# Nanobody variants against a Campylobacterota cytochrome c

The target is a cytochrome c from Campylobacterota, or possibly one domain of it. The site is a largely helical surface with adjoining loops, where hydrophobic side chains lie among charged and polar ones.

Target sequence: MKKIICAIFFGTCLLSTSLYASTVKGKIFYAQYLKPVCGFNGEVMGKKHTVSEWKTFYDNNQLSLAIKALCPNAPLMTTEKDLTNLYHFLSSFASDSGNVPSCN

Starting nanobody (VHH) sequence: EVKLVESGGGLVQPGGSLRLSCAASGFDFSKFIMAWYRQTPGKQRDLVADITITGTTDYGDSVKGRFTISRDNTKNTVYLQMNSLKPEDTAVYYCTAFRVPPGGGGPIFTSWGQGTQVTVSS

Modelled complex:
């Protein structure tokens, strides 16, 4: 099942495109910096927690620790932009999100 | 009952050193990632350093090379040795114990201490 984002019905779908762009950047970051040391793709990591759990880690600045708990070799991450992008990506594949794994 | 008690803070001149301690009780210390955070007024807590259950350490860029985190599982204590202190290191320092249940579901095990004040000023 694919999400078809609202661009067809709205002349200004800025919020949807901003979230989508952040999610894509999070996927790219994961593939470049985390997948080589973790050994699994980011959608597998995302399914380890619910949306609410990922939000709790993010809101409390604990996302880097949560990732390290799932992937001990992950580096410490403190850059806010990278963490925001990772949060949007991982939570989009949370166990209760309803999303399917990315084919890309 | 989970309890984390930070100590070792104080007033120190720039270039000085302090050693923070965090005594833990009420949980199996050896199974938790331990970390130090710091907080300045009006800001969120920032991750300073962490040490994994296997003893691997990592540090934020602003403290790398100056701070050292260590743990002693026989004393249920995590330490932060802070050298070459700068005025920007002024903050309340908190330790935290963090563990996520296997498989990702269920309760998140996060605990915070009450903090210890570090003030670096001339």
């Amino acid at each position: 099942m694919k999400k078809i984002i609202c661009a067809i019905f709205f002349g200004t779908c800025l919020l949807s495109t901003s979230l989508y762009a952040s999610t894509v950047k999070g996927k790219i970051f994961y593939a470049q910096y985390l997948k080589p040391v973790c050994g699994f793709n980011g959608e597998v990591m995302g399914k380890k927690h619910t949306v609410s759990e990922w939000k709790t880690f993010y809101d409390n600045n604990q996302l880097s620790l949560a990732i390290k708990a799932l992937c001990p070799n992950a580096p410490l991450m403190t850059t806010e932009k990278d963490l925001t992008n990772l949060y949007h990506f991982l939570s989009s594949f949370a166990s209760d999100s309803g999303n399917v794994p990315s084919c890309n | 009952e989970v309890k984390l008690v930070e100590s070792g803070g104080g007033l120190v001149q720039p270039g000085g050193s302090l050693r923070l301690s965090c005594a833990a009780s009420g949980f199996d210390f050896s199974k938790f990632i331990m970390a130090w955070y710091r907080q300045t007024p009006g800001k969120q807590r920032d991750l300073v350093a962490d040490i994994t259950i296997t003893g691997t350490t990592d540090y934020g860029d602003s403290v790398k090379g100056r701070f050292t985190i260590s743990r002693d599982n026989t004393k249920n204590t995590v330490y932060l040795q802070m050298n070459s202190l700068k005025p920007e290191d002024t903050a309340v320092y908190y330790c935290t114990a963090f563990r996520v249940p296997p498989g990702g579901g269920g309760p998140i095990f996060t605990s915070w201490g009450q903090g210890t004040q570090v003030t670096v000023s001339s």

Residues are numbered sequentially along each chain, without an antibody numbering scheme. All structures and outcomes here are computed predictions, not measurements, and real binding may differ. Each design makes replacements in the working design, the best binder so far, which is initially the starting nanobody.

Design 1. V100I lengthens a CDR3 side chain that rests against target H49 and F57. Predicted affinity falls, and the valine stays. The variant has no reliable pose, so its contacts are unknown, but the space beside these rings may be too tight for an extra carbon.

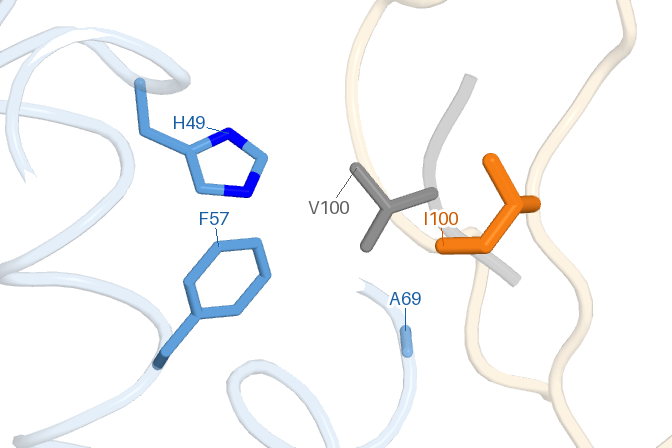
V100I near target H49, F57 and A69, with the old side chain in gray, the new one in orange and target residues in blue. In every panel, a dashed line is a polar contact in that particular model; the text counts only contacts that most of the models share.

Design 2. D50K reverses the charge of a CDR2 residue that touches target L65 and forms a salt bridge with K68, while I108V shortens a CDR3 residue lying against target E53 and F57. The pair is expected to reduce affinity and is dropped. No dependable complex emerges. Repulsion between the new lysine and target K68 is plausible, although the effects of the replacements cannot be separated.

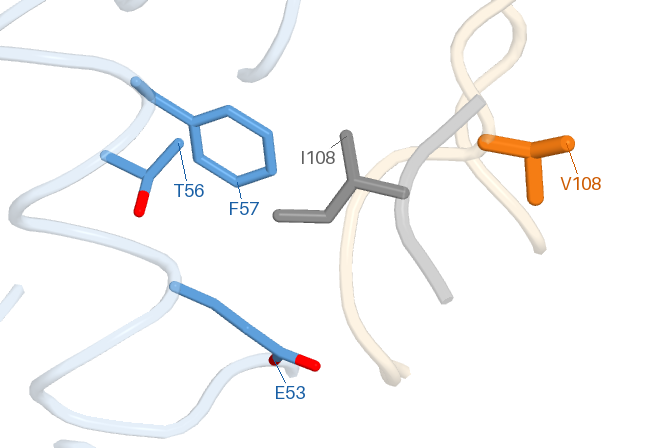
I108V with target E53, T56 and F57, with the variant laid onto the working design's pose.

Design 3. A35W puts tryptophan in CDR1, where the alanine methyl group meets target L65. Predicted affinity falls, so A35 remains. The binder cannot be placed with confidence; the indole ring probably needs more room than this close hydrophobic contact allows.

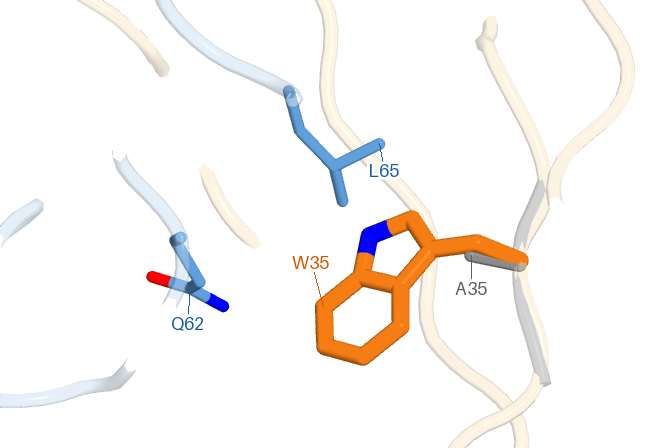
A35W beside target Q62 and L65, with the variant superimposed on the working design's pose.

Design 4. D58Y replaces a CDR2 aspartate that forms a salt bridge with target K68, lies against L76 and hydrogen-bonds to its backbone. G103Q accompanies it at a CDR3 position that grazes target K48. Together they lower predicted affinity, and neither is kept. The new contacts are uncertain, but tyrosine lacks the charge needed for the salt bridge, which may contribute.

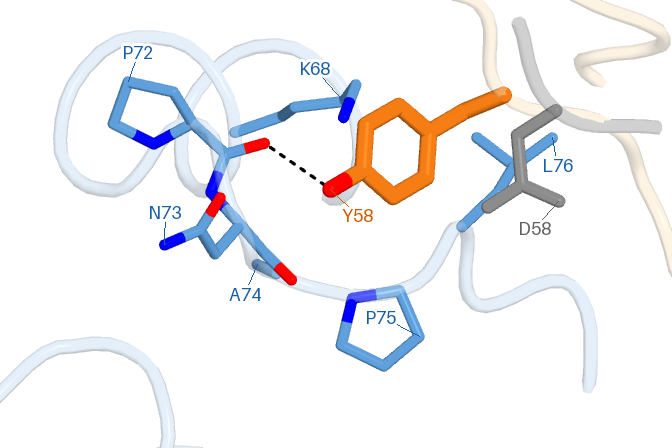
D58Y among target K68, P72, N73, A74, P75 and L76.

Design 5. T52E introduces an acid at a CDR2 position where threonine leans on target K68. This is expected to reduce affinity, and T52 is retained. Without a trustworthy pose the cause is open. Binder D50 and D58 already pair with that lysine, so another carboxylate could crowd or repel them.

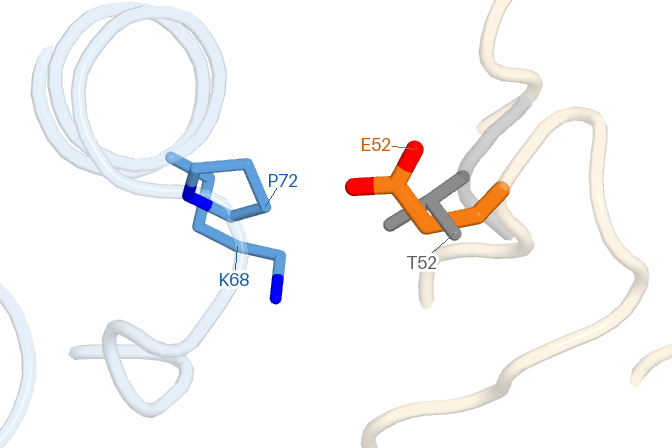
T52E with target K68 and P72.

Design 6. K31S changes a CDR1 residue with no stable target contact, and D58H replaces the aspartate that engages target K68 and L76. Predicted affinity declines, and both are discarded. The binding geometry is unresolved. Histidine is mostly neutral and would be a poor partner for lysine, though K31S may also matter.

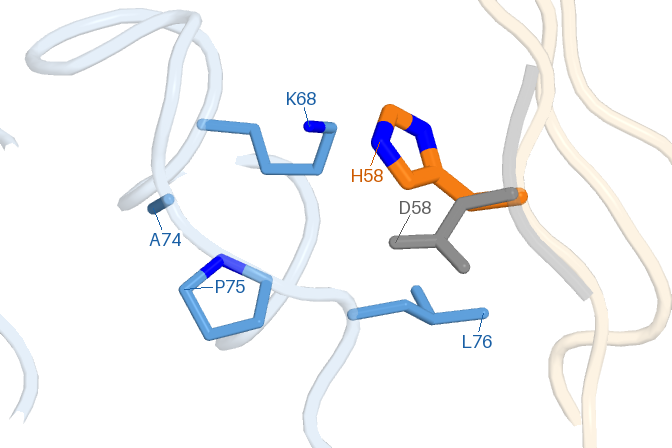
D58H with target K68, A74, P75 and L76.

Design 7. D58I puts a hydrocarbon in place of the aspartate bonded to target K68 and L76, while T110Q alters a CDR3 residue in marginal contact with target Q62. Predicted affinity falls, leaving the working design unchanged. The variant has no well-defined placement. Isoleucine could in principle touch L76, but its side chain offers neither a charge nor a hydrogen bond, a possible part of the loss.

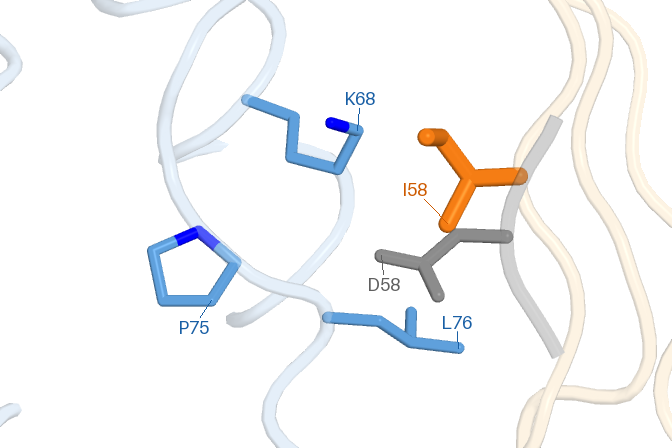
D58I beside target K68, P75 and L76.

Design 8. D50I replaces the CDR2 aspartate that sits against target L65 and pairs with K68. The replacement is expected to reduce affinity and is not kept. Its contacts cannot be assigned, but as a lone change it suggests that the charge or compact shape of D50 is worth more than added hydrophobic surface near L65.

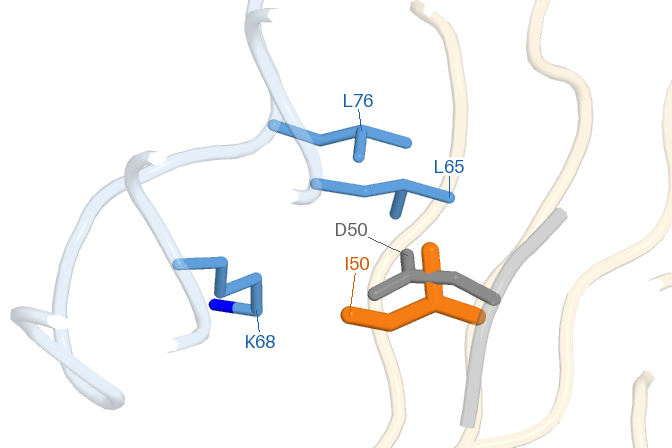
D50I with target L65, K68 and L76.

Design 9. A35T enlarges the CDR1 residue facing target L65, and G104E adds an acid where CDR3 brushes target K48. Predicted affinity drops, and neither is carried forward. The pose is too uncertain to show whether the glutamate reaches K48. Crowding at binder position 35 would agree with design 3, although losing a flexible glycine could also be costly.

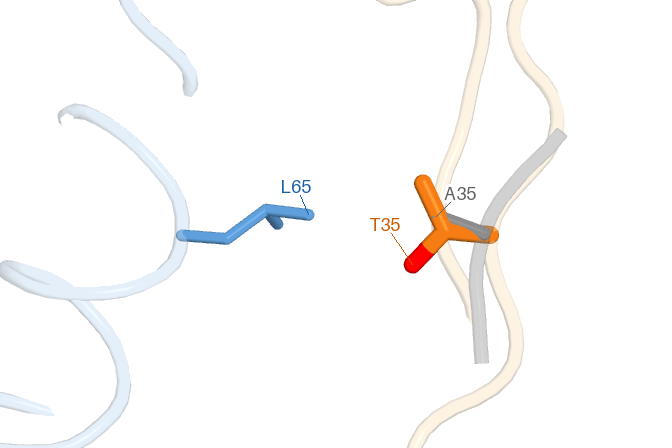
A35T next to target L65.

Design 10. A35M places a long side chain at the contact with target L65, while D58T removes the carboxylate that engages target K68 and the L76 backbone. The combination is expected to reduce affinity and is set aside. No reliable interface is available to inspect. Excess bulk, the missing salt bridge or both could be responsible.

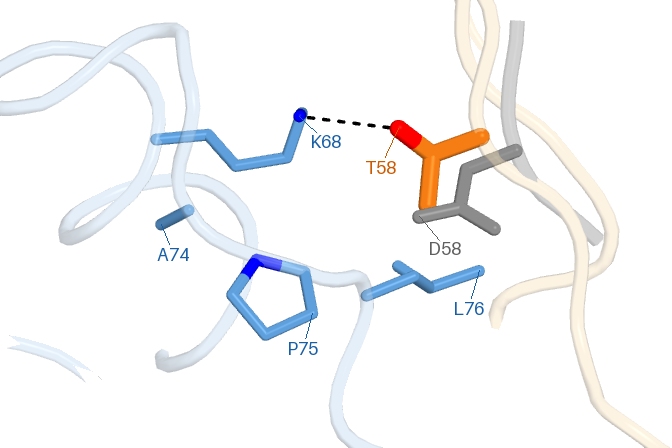
D58T with target K68, A74, P75 and L76.

Design 11. T52S trims a methyl group from the CDR2 residue touching target K68, and V100Y puts an aromatic ring where valine meets target H49 and F57. Predicted affinity falls, so both original residues remain. The new contacts are undetermined. Limited room at binder position 100 would fit both this result and design 1, but the serine may share the cost.

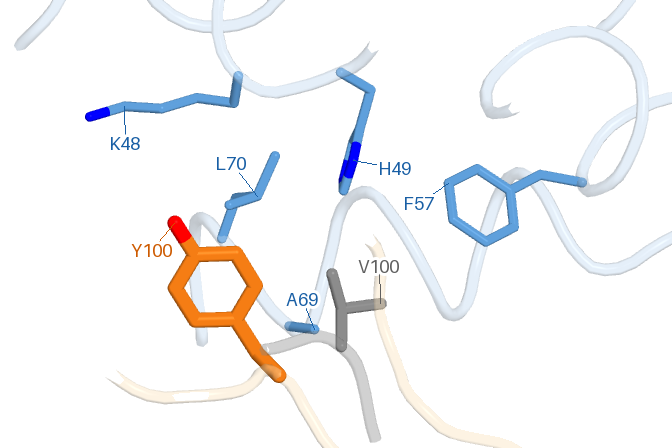
V100Y among target K48, H49, F57, A69 and L70, with the variant overlaid on the working design's pose.

Design 12. I53T changes a CDR2 residue with no persistent target contact, and I108T changes the CDR3 isoleucine lying against target E53 and F57. Predicted affinity rises, and this variant becomes the working design. Binder T53 still makes no steady contact, while T108 touches target F57 but no longer E53. A smaller, more polar residue may let CDR3 settle more comfortably beside the target's glutamate, although this comparison alone cannot apportion the gain.

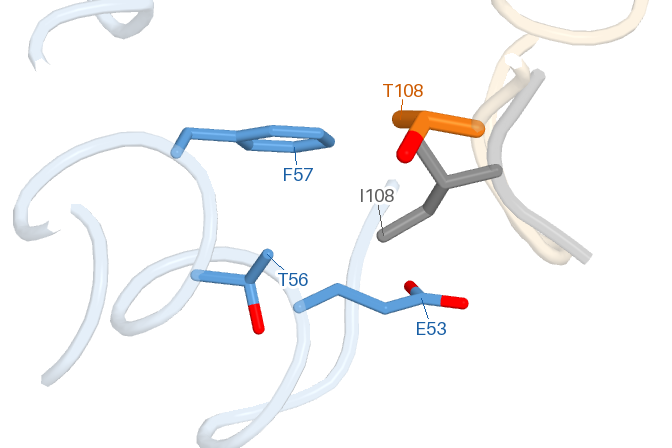
I108T with target E53, T56 and F57.

Design 13. T108I restores isoleucine where threonine touches target F57, leaving binder T53 in place. Predicted affinity falls sharply, and T108 stays. The variant has no credible pose, but the isolated reversal shows that threonine matters to the prediction in this setting. The loop, as it stands, may accommodate isoleucine poorly.

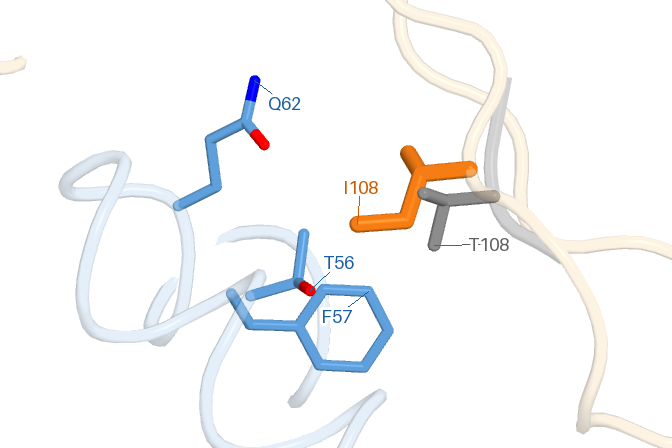
T108I with target T56, F57 and Q62.

Design 14. D58H, now on its own, replaces the aspartate that pairs with target K68 and hydrogen-bonds to the L76 backbone. It is expected to reduce affinity greatly and is rejected. The histidine's contacts cannot be established. Every variant lacking D58 fares worse, which supports the inference that this spot calls for a small, negatively charged hydrogen-bond acceptor.

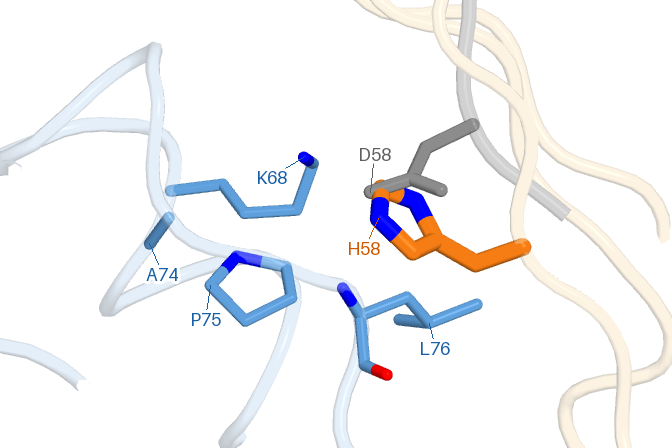
D58H beside target K68, A74, P75 and L76.

Design 15. V100I enlarges a valine that now contacts target H49 and A69, and T108K puts a long cationic side chain at the contact with target F57. Predicted affinity falls steeply, and neither is adopted. There is no dependable pose to support a salt bridge between the lysine and target E53. Added bulk at either position may displace CDR3.

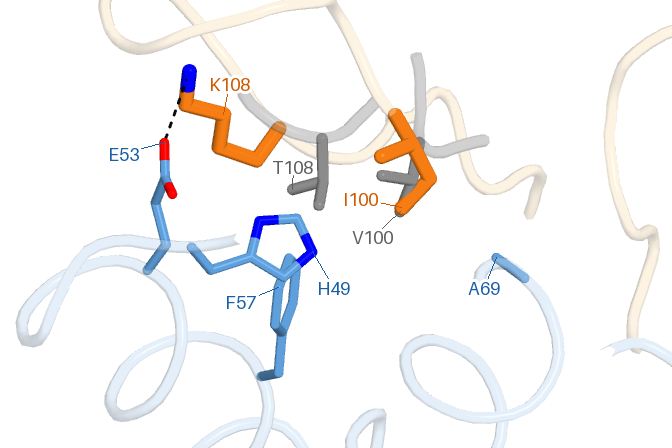
V100I and T108K with target H49, E53, F57 and A69.

Design 16. G105P stiffens CDR3 at a glycine that skims target H49 and E53, while T108I replaces the threonine against target F57. Predicted affinity is essentially unchanged, so the working design stands. P105 has no lasting target contact, and I108 rests on F57. The contrast with design 13 suggests that proline offsets the cost of isoleucine, perhaps by reshaping the loop.

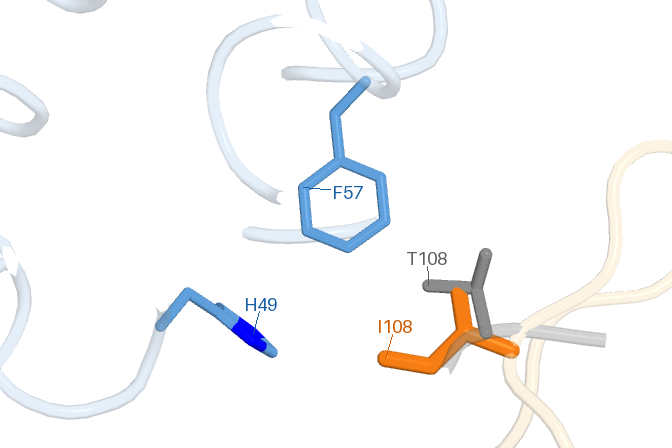
T108I beside target H49 and F57.

Design 17. T57A shortens a binder CDR2 residue that neighbours D58 but has no steady contact with the target. The replacement is expected to enhance affinity greatly and joins the working design. A57 makes no steady contact either, so its own contacts do not explain the gain. An indirect effect on how CDR2 presents D50 and D58 is possible.

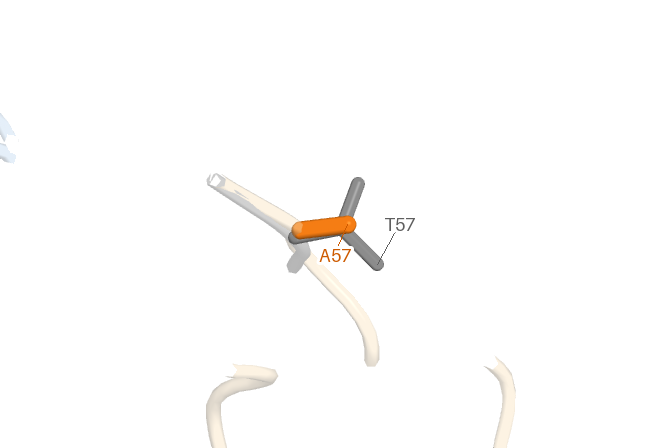
T57A, with no target residue close enough to be drawn.

The best design overall is design 17, which carries I53T, T57A and I108T and has a far higher predicted affinity than the starting nanobody. Its interface is modelled with moderate confidence.

Final sequence: EVKLVESGGGLVQPGGSLRLSCAASGFDFSKFIMAWYRQTPGKQRDLVADITTTGTADYGDSVKGRFTISRDNTKNTVYLQMNSLKPEDTAVYYCTAFRVPPGGGGPTFTSWGQGTQVTVSS

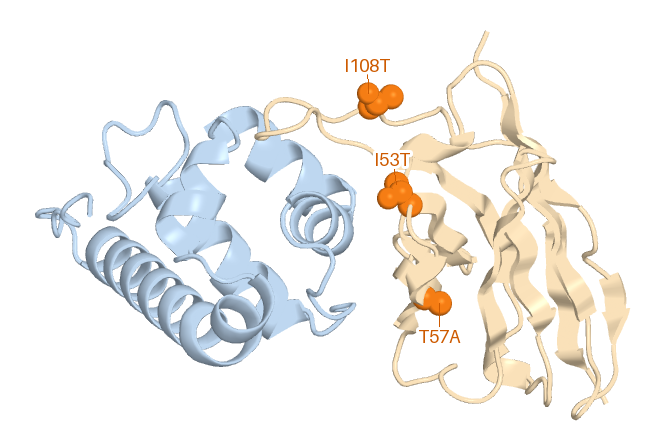
The whole final complex, with the target in pale blue, the binder in pale orange and side chains that differ from the start as orange spheres.

The predictions favor a binder that meets target K68 with short acidic side chains. Binder D50 and D58 both form salt bridges with it, and D58 also hydrogen-bonds to the backbone of target L76. Replacing either alone lowers predicted affinity. More negative charge is not automatically helpful, since threonine is preferred to glutamate at binder position 52.

The target's hydrophobic patch appears to need a close fit. Binder A35, Y37, L47 and F98 surround target L65, with F98 also reaching F57, Q62, A66 and A69, while binder V100 lies against target H49 and A69. Framework residues Y37, Q44 and R45 add hydrogen bonds around target D59 and N61. Of these binder positions only 35 and 100 are varied, and the predictions favor the small alanine and valine over every variant with something larger.

In the final CDR3, the backbone of G105 and G106 hydrogen-bonds to target K48, H49 and E53, and P107 covers target F57. Threonine is favored at binder position 108 when 105 is glycine, possibly through loop shape, as T108 is not among the main final contacts. Alanine is favored over threonine at binder position 57 despite lying outside the interface. The changes to avoid, on these predictions, are removing the acids at 50 and 58, adding one at 52, and adding bulk at 35 or 100.